The target is large ribosomal subunit protein bL9 from the Parcubacteria group.

Target sequence: MKVILLRDVAKIGKRYEVVNVPDGFALNKLIPKGDAQAATPDNLKRVTNMRAKGALDKAAELSSIKAMVDSLAETPLEVPMQANEQGHLFKSVHAEDVAAAALARGVRLPKETVSVAAPIKTTGAHEVTVKSQGQTFTLSINVIAK

Starting minibinder sequence: GSGEEEEEEERIMELLRAMKALQVYEIQVQELQQQINEAGGDSEERRKLRKLKQARIRDIQNVREYIEMLQ

Structure prediction before any mutation:
Amino acid sequence: MKVILLRDVAKIGKRYEVVNVPDGFALNKLIPKGDAQAATPDNLKRVTNMRAKGALDKAAELSSIKAMVDSLAETPLEVPMQANEQGHLFKSVHAEDVAAAALARGVRLPKETVSVAAPIKTTGAHEVTVKSQGQTFTLSINVIAK
Amino acid sequence: GSGEEEEEEERIMELLRAMKALQVYEIQVQELQQQINEAGGDSEERRKLRKLKQARIRDIQNVREYIEMLQ
């Protein structure tokens, strides 16, 4: 019988894959344990809807993050940090400092998307990475003394 | 309006959302293919880019199936 896997099952298939298995194996093992469900038209439609809604949400997030990065890129994002007279920062720039600077310009950039690969300890022009759904974007920042 | 009118409006809004997602993903597939072509001899980067491209192709297929159901 055809079943939809609800999780990865060794030697049978991956989660959400439609597989054909012996009826007894499906009815007495896979389905009762919650590892699969019958591939009825309604169940197939439900899985299609779930996969689609996940894909729609991912696309909306990617589009939203790209729009935020593009908006911030129009004018260098100023990140205020405490610095000495030589432009050395008392502490490194972190993701939350970048997010706070973005918010000051009205852009709600999630700090979880921001990555600072190398420590930023001086004023001036620097780059950070914004990451969403496996895609990366480069954001230029200007660290200024406050 | 009626419940049928509200249901039709929701279906149209979902169609528009799904068509927008297709546009996002189709552009990304093109950009990922170009990045794969430009990666040169860095086989690890090409592998990661190919994996991401394939994930986007699967997303396109899922959205197209959804559009078919909504029509």
């Amino acid at each position: 019988m055809k079943v939809i896997l609800l999780r990865d099952v060794a030697k049978i298939g991956k989660r959400y894959e439609v597989v054909n298995v012996p009826d007894g194996f499906a009815l007495n093992k896979l389905i009762p344990k919650g590892d699969a469900q019958a591939a009825t038209p309604d169940n197939l439609k439900r899985v299609t809807n779930m996969r689609a809604k996940g894909a729609l949400d991912k696309a909306a997030e990617l589009s939203s993050i790209k729009a935020m990065v593009d908006s911030l890129a129009e004018t260098p994002l100023e990140v205020p940090m405490q610095a000495n007279e030589q432009g050395h920062l008392f502490k490194s720039v972190h993701a939350e400092d970048v997010a706070a600077a973005a918010l000051a310009r009205g852009v709600r950039l999630p700090k979880e998307t921001v990555s600072v690969a190398a420590p930023i300890k001086t004023t001036g022009a620097h780059e950070v990475t914004v990451k969403s759904q496996g895609q990366t974007f480069t954001l230029s920042i200007n660290v200024i003394a406050k | 309006g009626s419940g049928e009118e509200e249901e039709e409006e929701e279906r149209i809004m979902e169609l528009l959302r799904a068509m927008k997602a297709l546009q996002v993903y189709e552009i990304q597939v093109q950009e990922l293919q170009q990045q794969i072509n430009e990666a040169g001899g860095d086989s690890e980067e090409r592998r990661k880019l190919r994996k991401l491209k394939q994930a986007r192709i699967r997303d396109i297929q899922n959205v197209r199936e959804y559009i078919e159901m909504l029509q």

All the structures and binding effects described here are computed predictions; none has been measured.

The first variant changes the binder with R17W, Y25L and E65R, and it is predicted to bind worse than the starting design. In the binder's first helix, R17 originally lies against target L56 and forms a salt bridge with target D57, while Y25 covers target A55, K58 and A59 and hydrogen-bonds to the backbone there. The variant docks differently: W17 sits on target T48 and R51, L25 only grazes target L56, and position 65 moves from the edge of target T48 to the edge of S63. Losing both sets of contacts plausibly lets the binder wander, and the starting design remains the current lead.

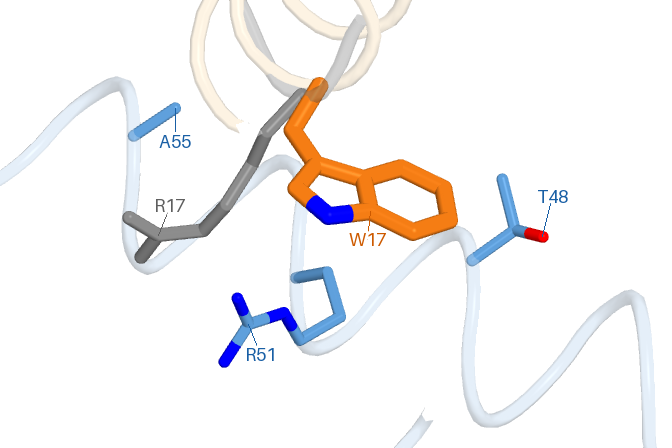
R17W near target T48, R51 and A55, with the old binder laid onto the new pose; the old side chain is gray, the new one orange and the target residues blue. Here and below, any dashes link polar atoms that lie close in one sampled model; the text follows the consensus of the predictions, so the two can differ.

With A18W, A21R and V24I, the binder is predicted to bind far worse. In the current lead, A18 skims target L56, A21 rests against it, and V24 rests on target A59. The variant cannot be placed reliably, so there are no new contacts to read. All three side chains grow, and crowding against the target helix is a reasonable guess.

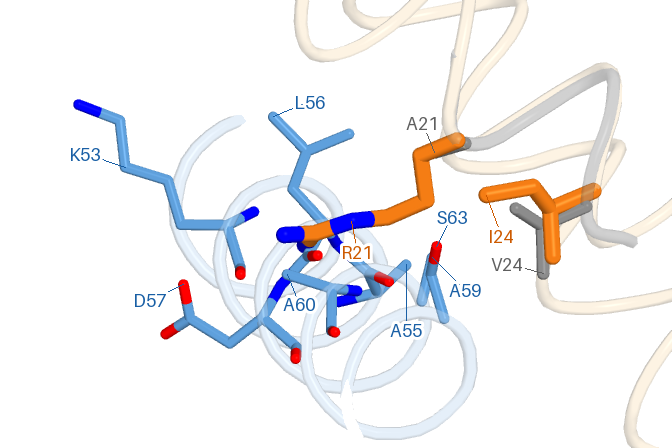
V24I and A21R, laid onto the earlier pose, beside target L56, D57, A59 and S63.

Combining E14Q, R56K and E65S makes predicted binding worse. Binder R56 sits near the like charge of target K58, but it also hydrogen-bonds to the backbone of target Q133, which the lysine hardly reaches. Binder Q14 loses a faint touch on target L56, and S65 stays marginal at target T48. Elsewhere, binder A21 and Y25 lose their packing on target L56 and K58, respectively. The missing hydrogen bond may contribute, though it cannot be separated from the rest.

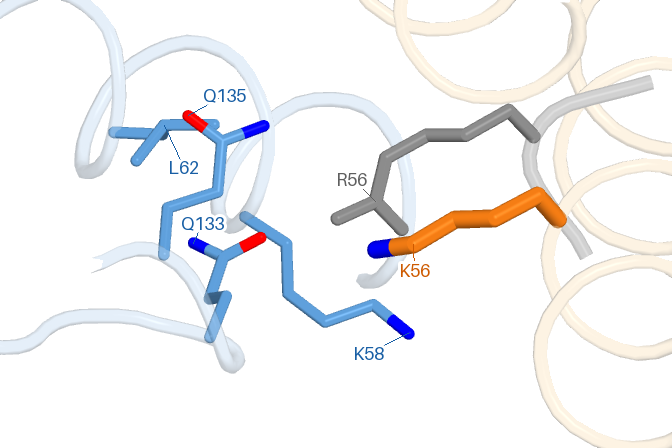
R56K with target K58, L62, Q133 and Q135.

The variant carrying A18F, Y25V and Y66F is predicted to bind worse. Binder F18 gains a broad seat on target A52, K53 and L56, but the pose shifts, and the ring at 66 moves from target A52 and L56 to T48, N49 and A52. Binder V25 only brushes target A59, V24 comes off that same alanine, and R17 loses its salt bridge. The new packing apparently does not repay what is disturbed.

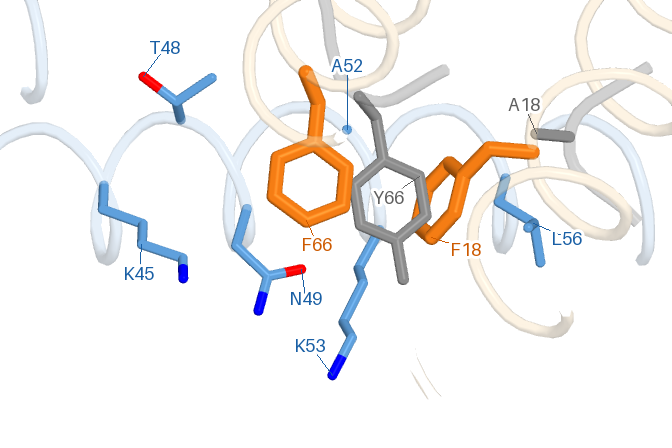
Y66F and A18F among target T48, N49, A52, K53 and L56.

Y25N alone is predicted to bind far worse. The tyrosine lies across target A55, K58 and A59, whereas with asparagine no credible docking emerges. Two methyl groups and a lysine's aliphatic stem make a largely nonpolar patch, which a short, polar amide probably covers poorly despite its ability to hydrogen-bond.

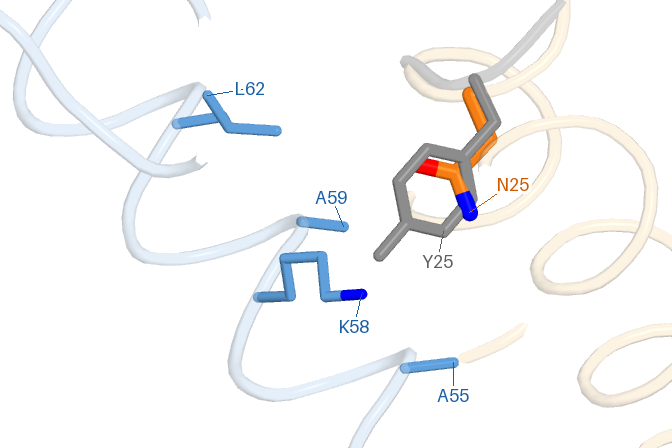
Y25N, laid onto the earlier pose, with target A55, K58, A59 and L62.

Changing R17V, A18K and E65H together leaves predicted binding far worse. Valine cannot make the salt bridge that binder R17 forms with target D57, and lysine puts a charge where binder A18 grazes the nonpolar target L56. Either could matter, as could the change near target T48, but the modelled complex is too uncertain to tell.

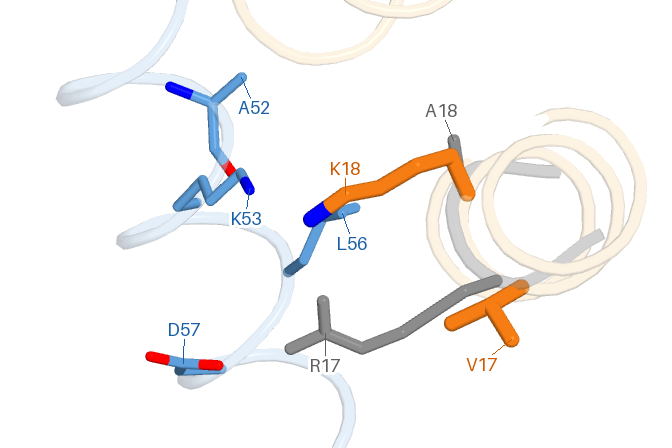
R17V and A18K, laid onto the earlier pose, near target A52, K53, L56 and D57.

K20N, Q28L and D59I also give a variant predicted to bind far worse. In the current lead, K20 is at the fringe of target S63, Q28 leans on target Q135, and D59 touches target A55 while pairing with K58. Isoleucine necessarily gives up that charge pair, which makes it a suspect, although without a dependable pose the blame stays shared.

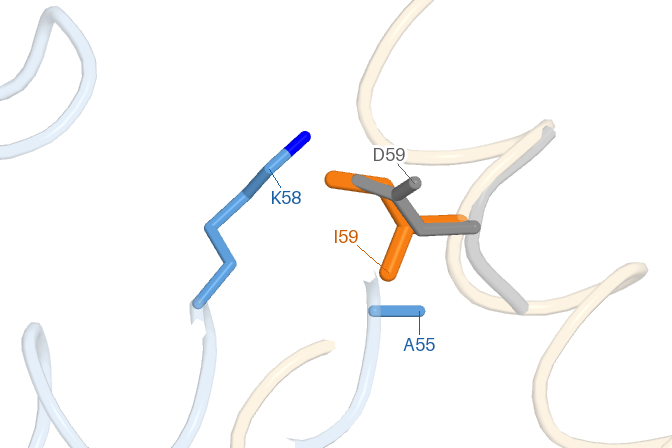
D59I, laid onto the earlier pose, beside target A55 and K58.

L52F, in the binder's second helix, is predicted to bind about as well as the current lead. The leucine contacts target Q135, and the phenylalanine instead settles on the neighbouring loop residue G134. Binder E31 gains a hydrogen bond to target Q135, while binder A21 and Y25 lose contact with target L56 and K58. Gains and losses seem to cancel, and the change is not kept.

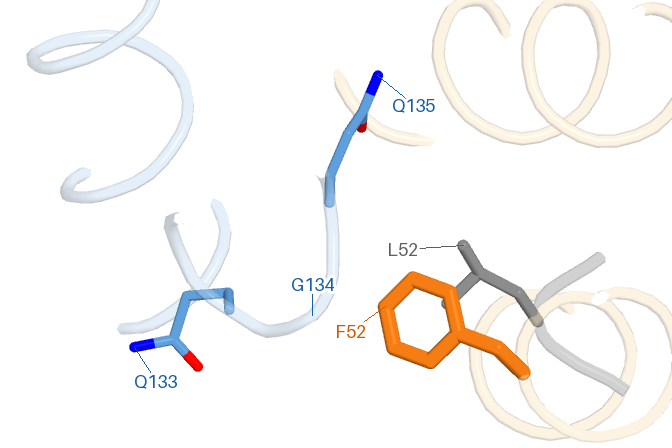
L52F against target Q133, G134 and Q135.

Trimming the binder with V24A makes predicted binding worse. Valine sits against target A59, whereas alanine gives that up and only skims target S63. Binder L52 picks up target G134, apparently without making good the loss. Opposite a residue as small as alanine, the binder probably needs valine's extra reach to close the gap between the helices.

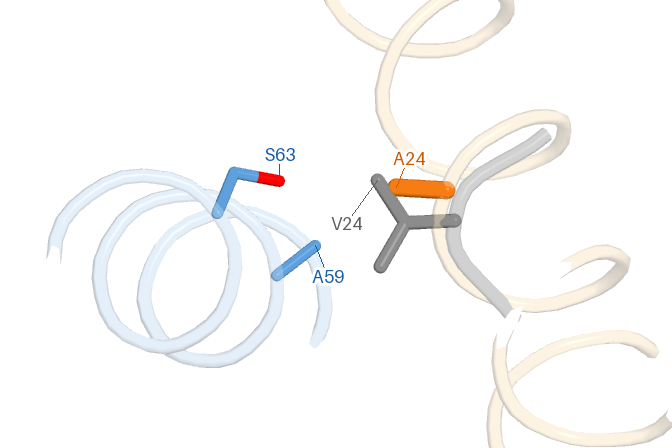
V24A opposite target A59 and S63.

Y25I leaves predicted binding essentially unchanged, and it is not adopted. Isoleucine still covers target A55 and A59, but lacks the tyrosine's backbone hydrogen bonds and its contact with target K58. Binder Q28 gains a hydrogen bond to the backbone of target Q133, and binder Y66 reaches target N49. Those gains may compensate, but the contrast with asparagine suggests that nonpolar coverage matters more here than the hydroxyl.

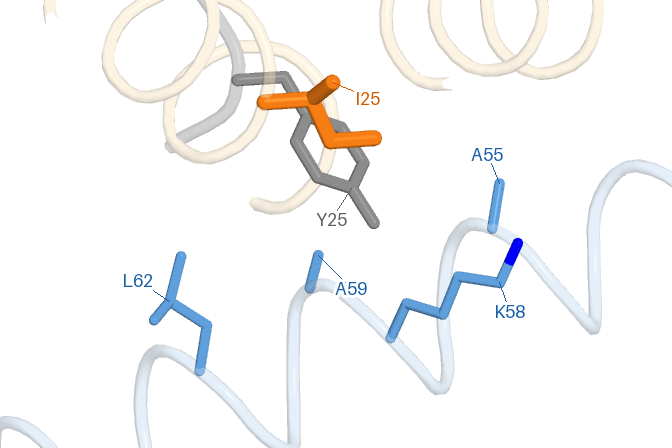
Y25I over target A55, K58, A59 and L62.

The combination of L32Y, D59Q and N62Y is predicted to bind about the same, so the current lead stands. Binder Y32 turns a glancing contact with target Q135 into a hydrogen bond, and Y62 lies on target R51 as the asparagine does. Binder Q59 keeps target A55 but loses the salt bridge to K58, and binder Y25 also leaves that lysine. The salt bridge thus looks dispensable, at least in this company.

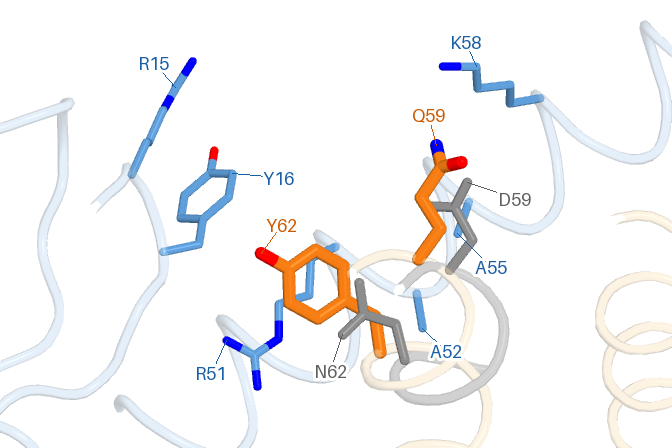
N62Y and D59Q with target R15, Y16, R51, A52, A55 and K58.

For A21V, Y25T and L32I, the prediction is far worse binding. Binder V21 extends from target L56 to A59 as well, but neither T25 nor I32 holds a consistent contact. Binder R17 loses its salt bridge, V24 leaves target A59, and V63 leaves target L56, although Y66 gains target N49. The result fits the idea that a small polar residue serves position 25 poorly, though the larger residue at 21 may also push its neighbours away.

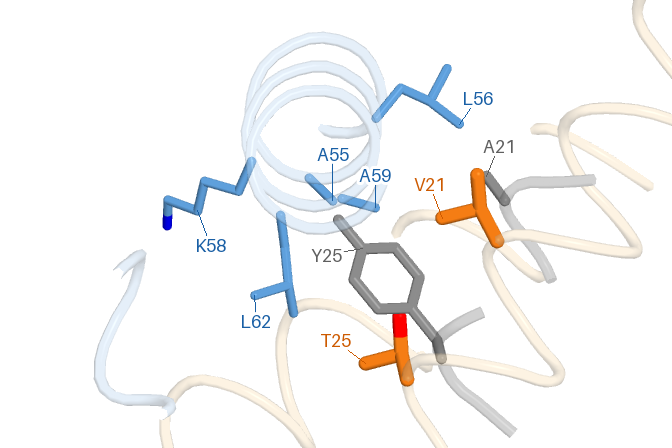
Y25T and A21V beside target A55, L56, K58, A59 and L62.

The single change Q28A is predicted to bind better, and this variant becomes the current lead. The glutamine lies against target Q135; alanine scarcely reaches it, and binder L32 now closes onto Q135 instead. Binder A21 loses its contact with target L56. A likely reading is that removing a long, flexible polar side chain lets the leucine settle against the target strand.

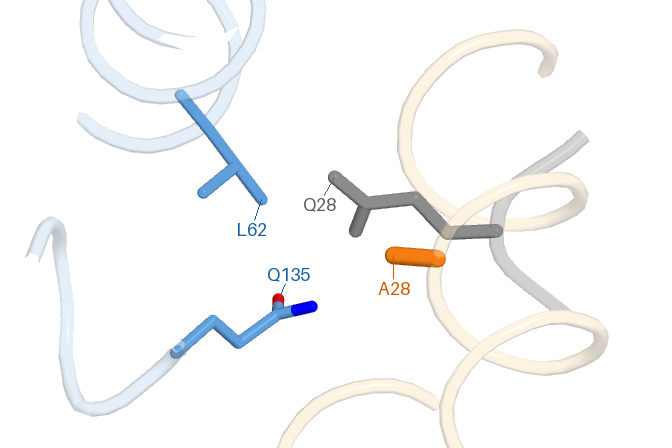
Q28A near target L62 and Q135.

On top of Q28A, the changes Y25F, N62I and Y66F give a variant that is predicted to bind better again, and all three are carried forward. Binder F25 gives up the backbone hydrogen bonds but spreads from target A55 and A59 onto K58 and L62. Binder I62 keeps the contact with target R51, whose aliphatic stem should suit it, and F66 retains target A52 while leaving L56. Binder D59 gains packing on target K58, as V63 and M69 lose target L56 and N49, respectively. Wider nonpolar coverage at 25 is an attractive explanation, but none of the three changes is tested alone.

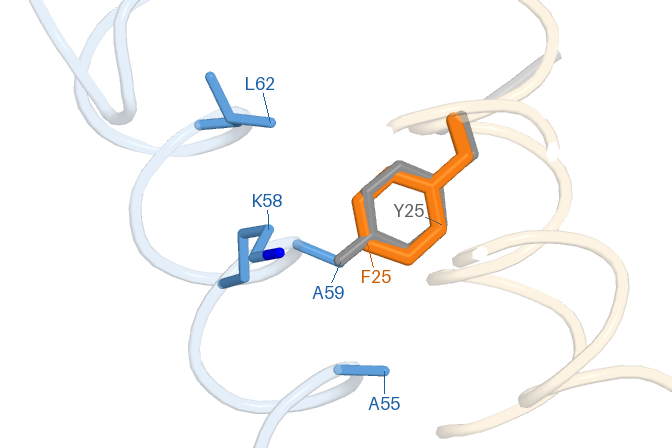
Y25F across target A55, K58, A59 and L62.

Adding L32F, R56K and D59Y to this current lead makes predicted binding far worse. Beforehand, binder L32 rests on target Q135, and binder D59 pairs with target K58, close to binder R56. The variant finds no trustworthy pose. Removing the acid while keeping a positive charge at 56 may leave the repulsion with target K58 unbalanced, but D59Q is tolerated in an earlier combination, so the bulk of two new rings may matter as much.

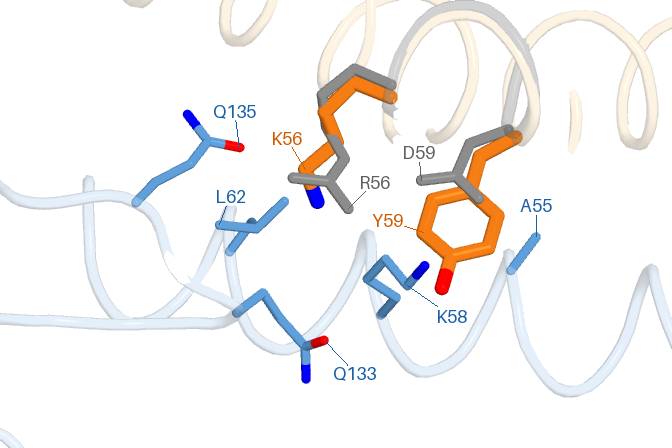
R56K and D59Y, laid onto the earlier pose, with target A55, K58, L62, Q133 and Q135.

E31I makes no appreciable difference to predicted binding and is not retained. Glutamate and isoleucine both just skim target K66, so the position probably lies too far out on the rim for this swap to count.

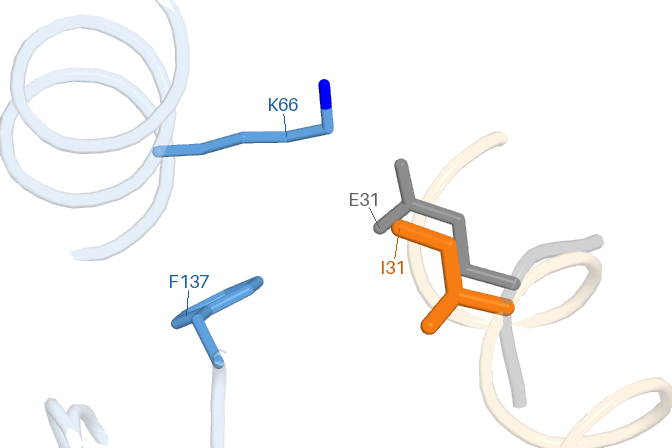
E31I near target K66 and F137.

The best design overall carries Y25F, Q28A, N62I and Y66F. It is predicted to bind far better than the starting design, and its interface is modelled with confidence.

Final sequence: GSGEEEEEEERIMELLRAMKALQVFEIAVQELQQQINEAGGDSEERRKLRKLKQARIRDIQIVREFIEMLQ

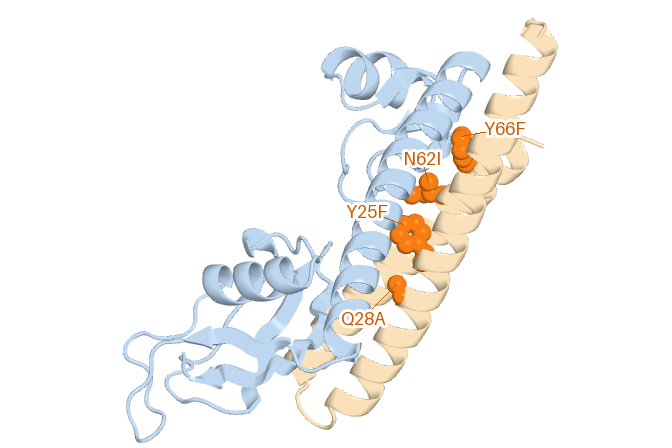
The whole final complex, with the target pale blue, the binder pale orange and the side chains that differ from the start as orange spheres.

For this target, the predictions favor a mostly nonpolar binder face fitted closely to the target helix. Binder position 25 is central and wants a hydrophobic side chain that covers target A55 and A59, with phenylalanine reaching K58 and L62 too. Beside it, valine is favored over alanine at 24, whereas alanine is favored over glutamine at 28, leaving binder L32 and L52 to meet target Q135. Along the second helix, binder I62, F66 and M69 lie on target R51, A52 and T48, while the binder acids D59 and E65 pair with target K58 and R51, although the separate worth of these contacts is not established.

The predictions argue against small polar residues at binder position 25. More tentatively, since the evidence comes from combined changes, they also argue against enlarging binder A18 and A21 or replacing R17 and R56. A bigger side chain can gain contacts of its own while its neighbours lose theirs, so the fit of the whole face is what to preserve.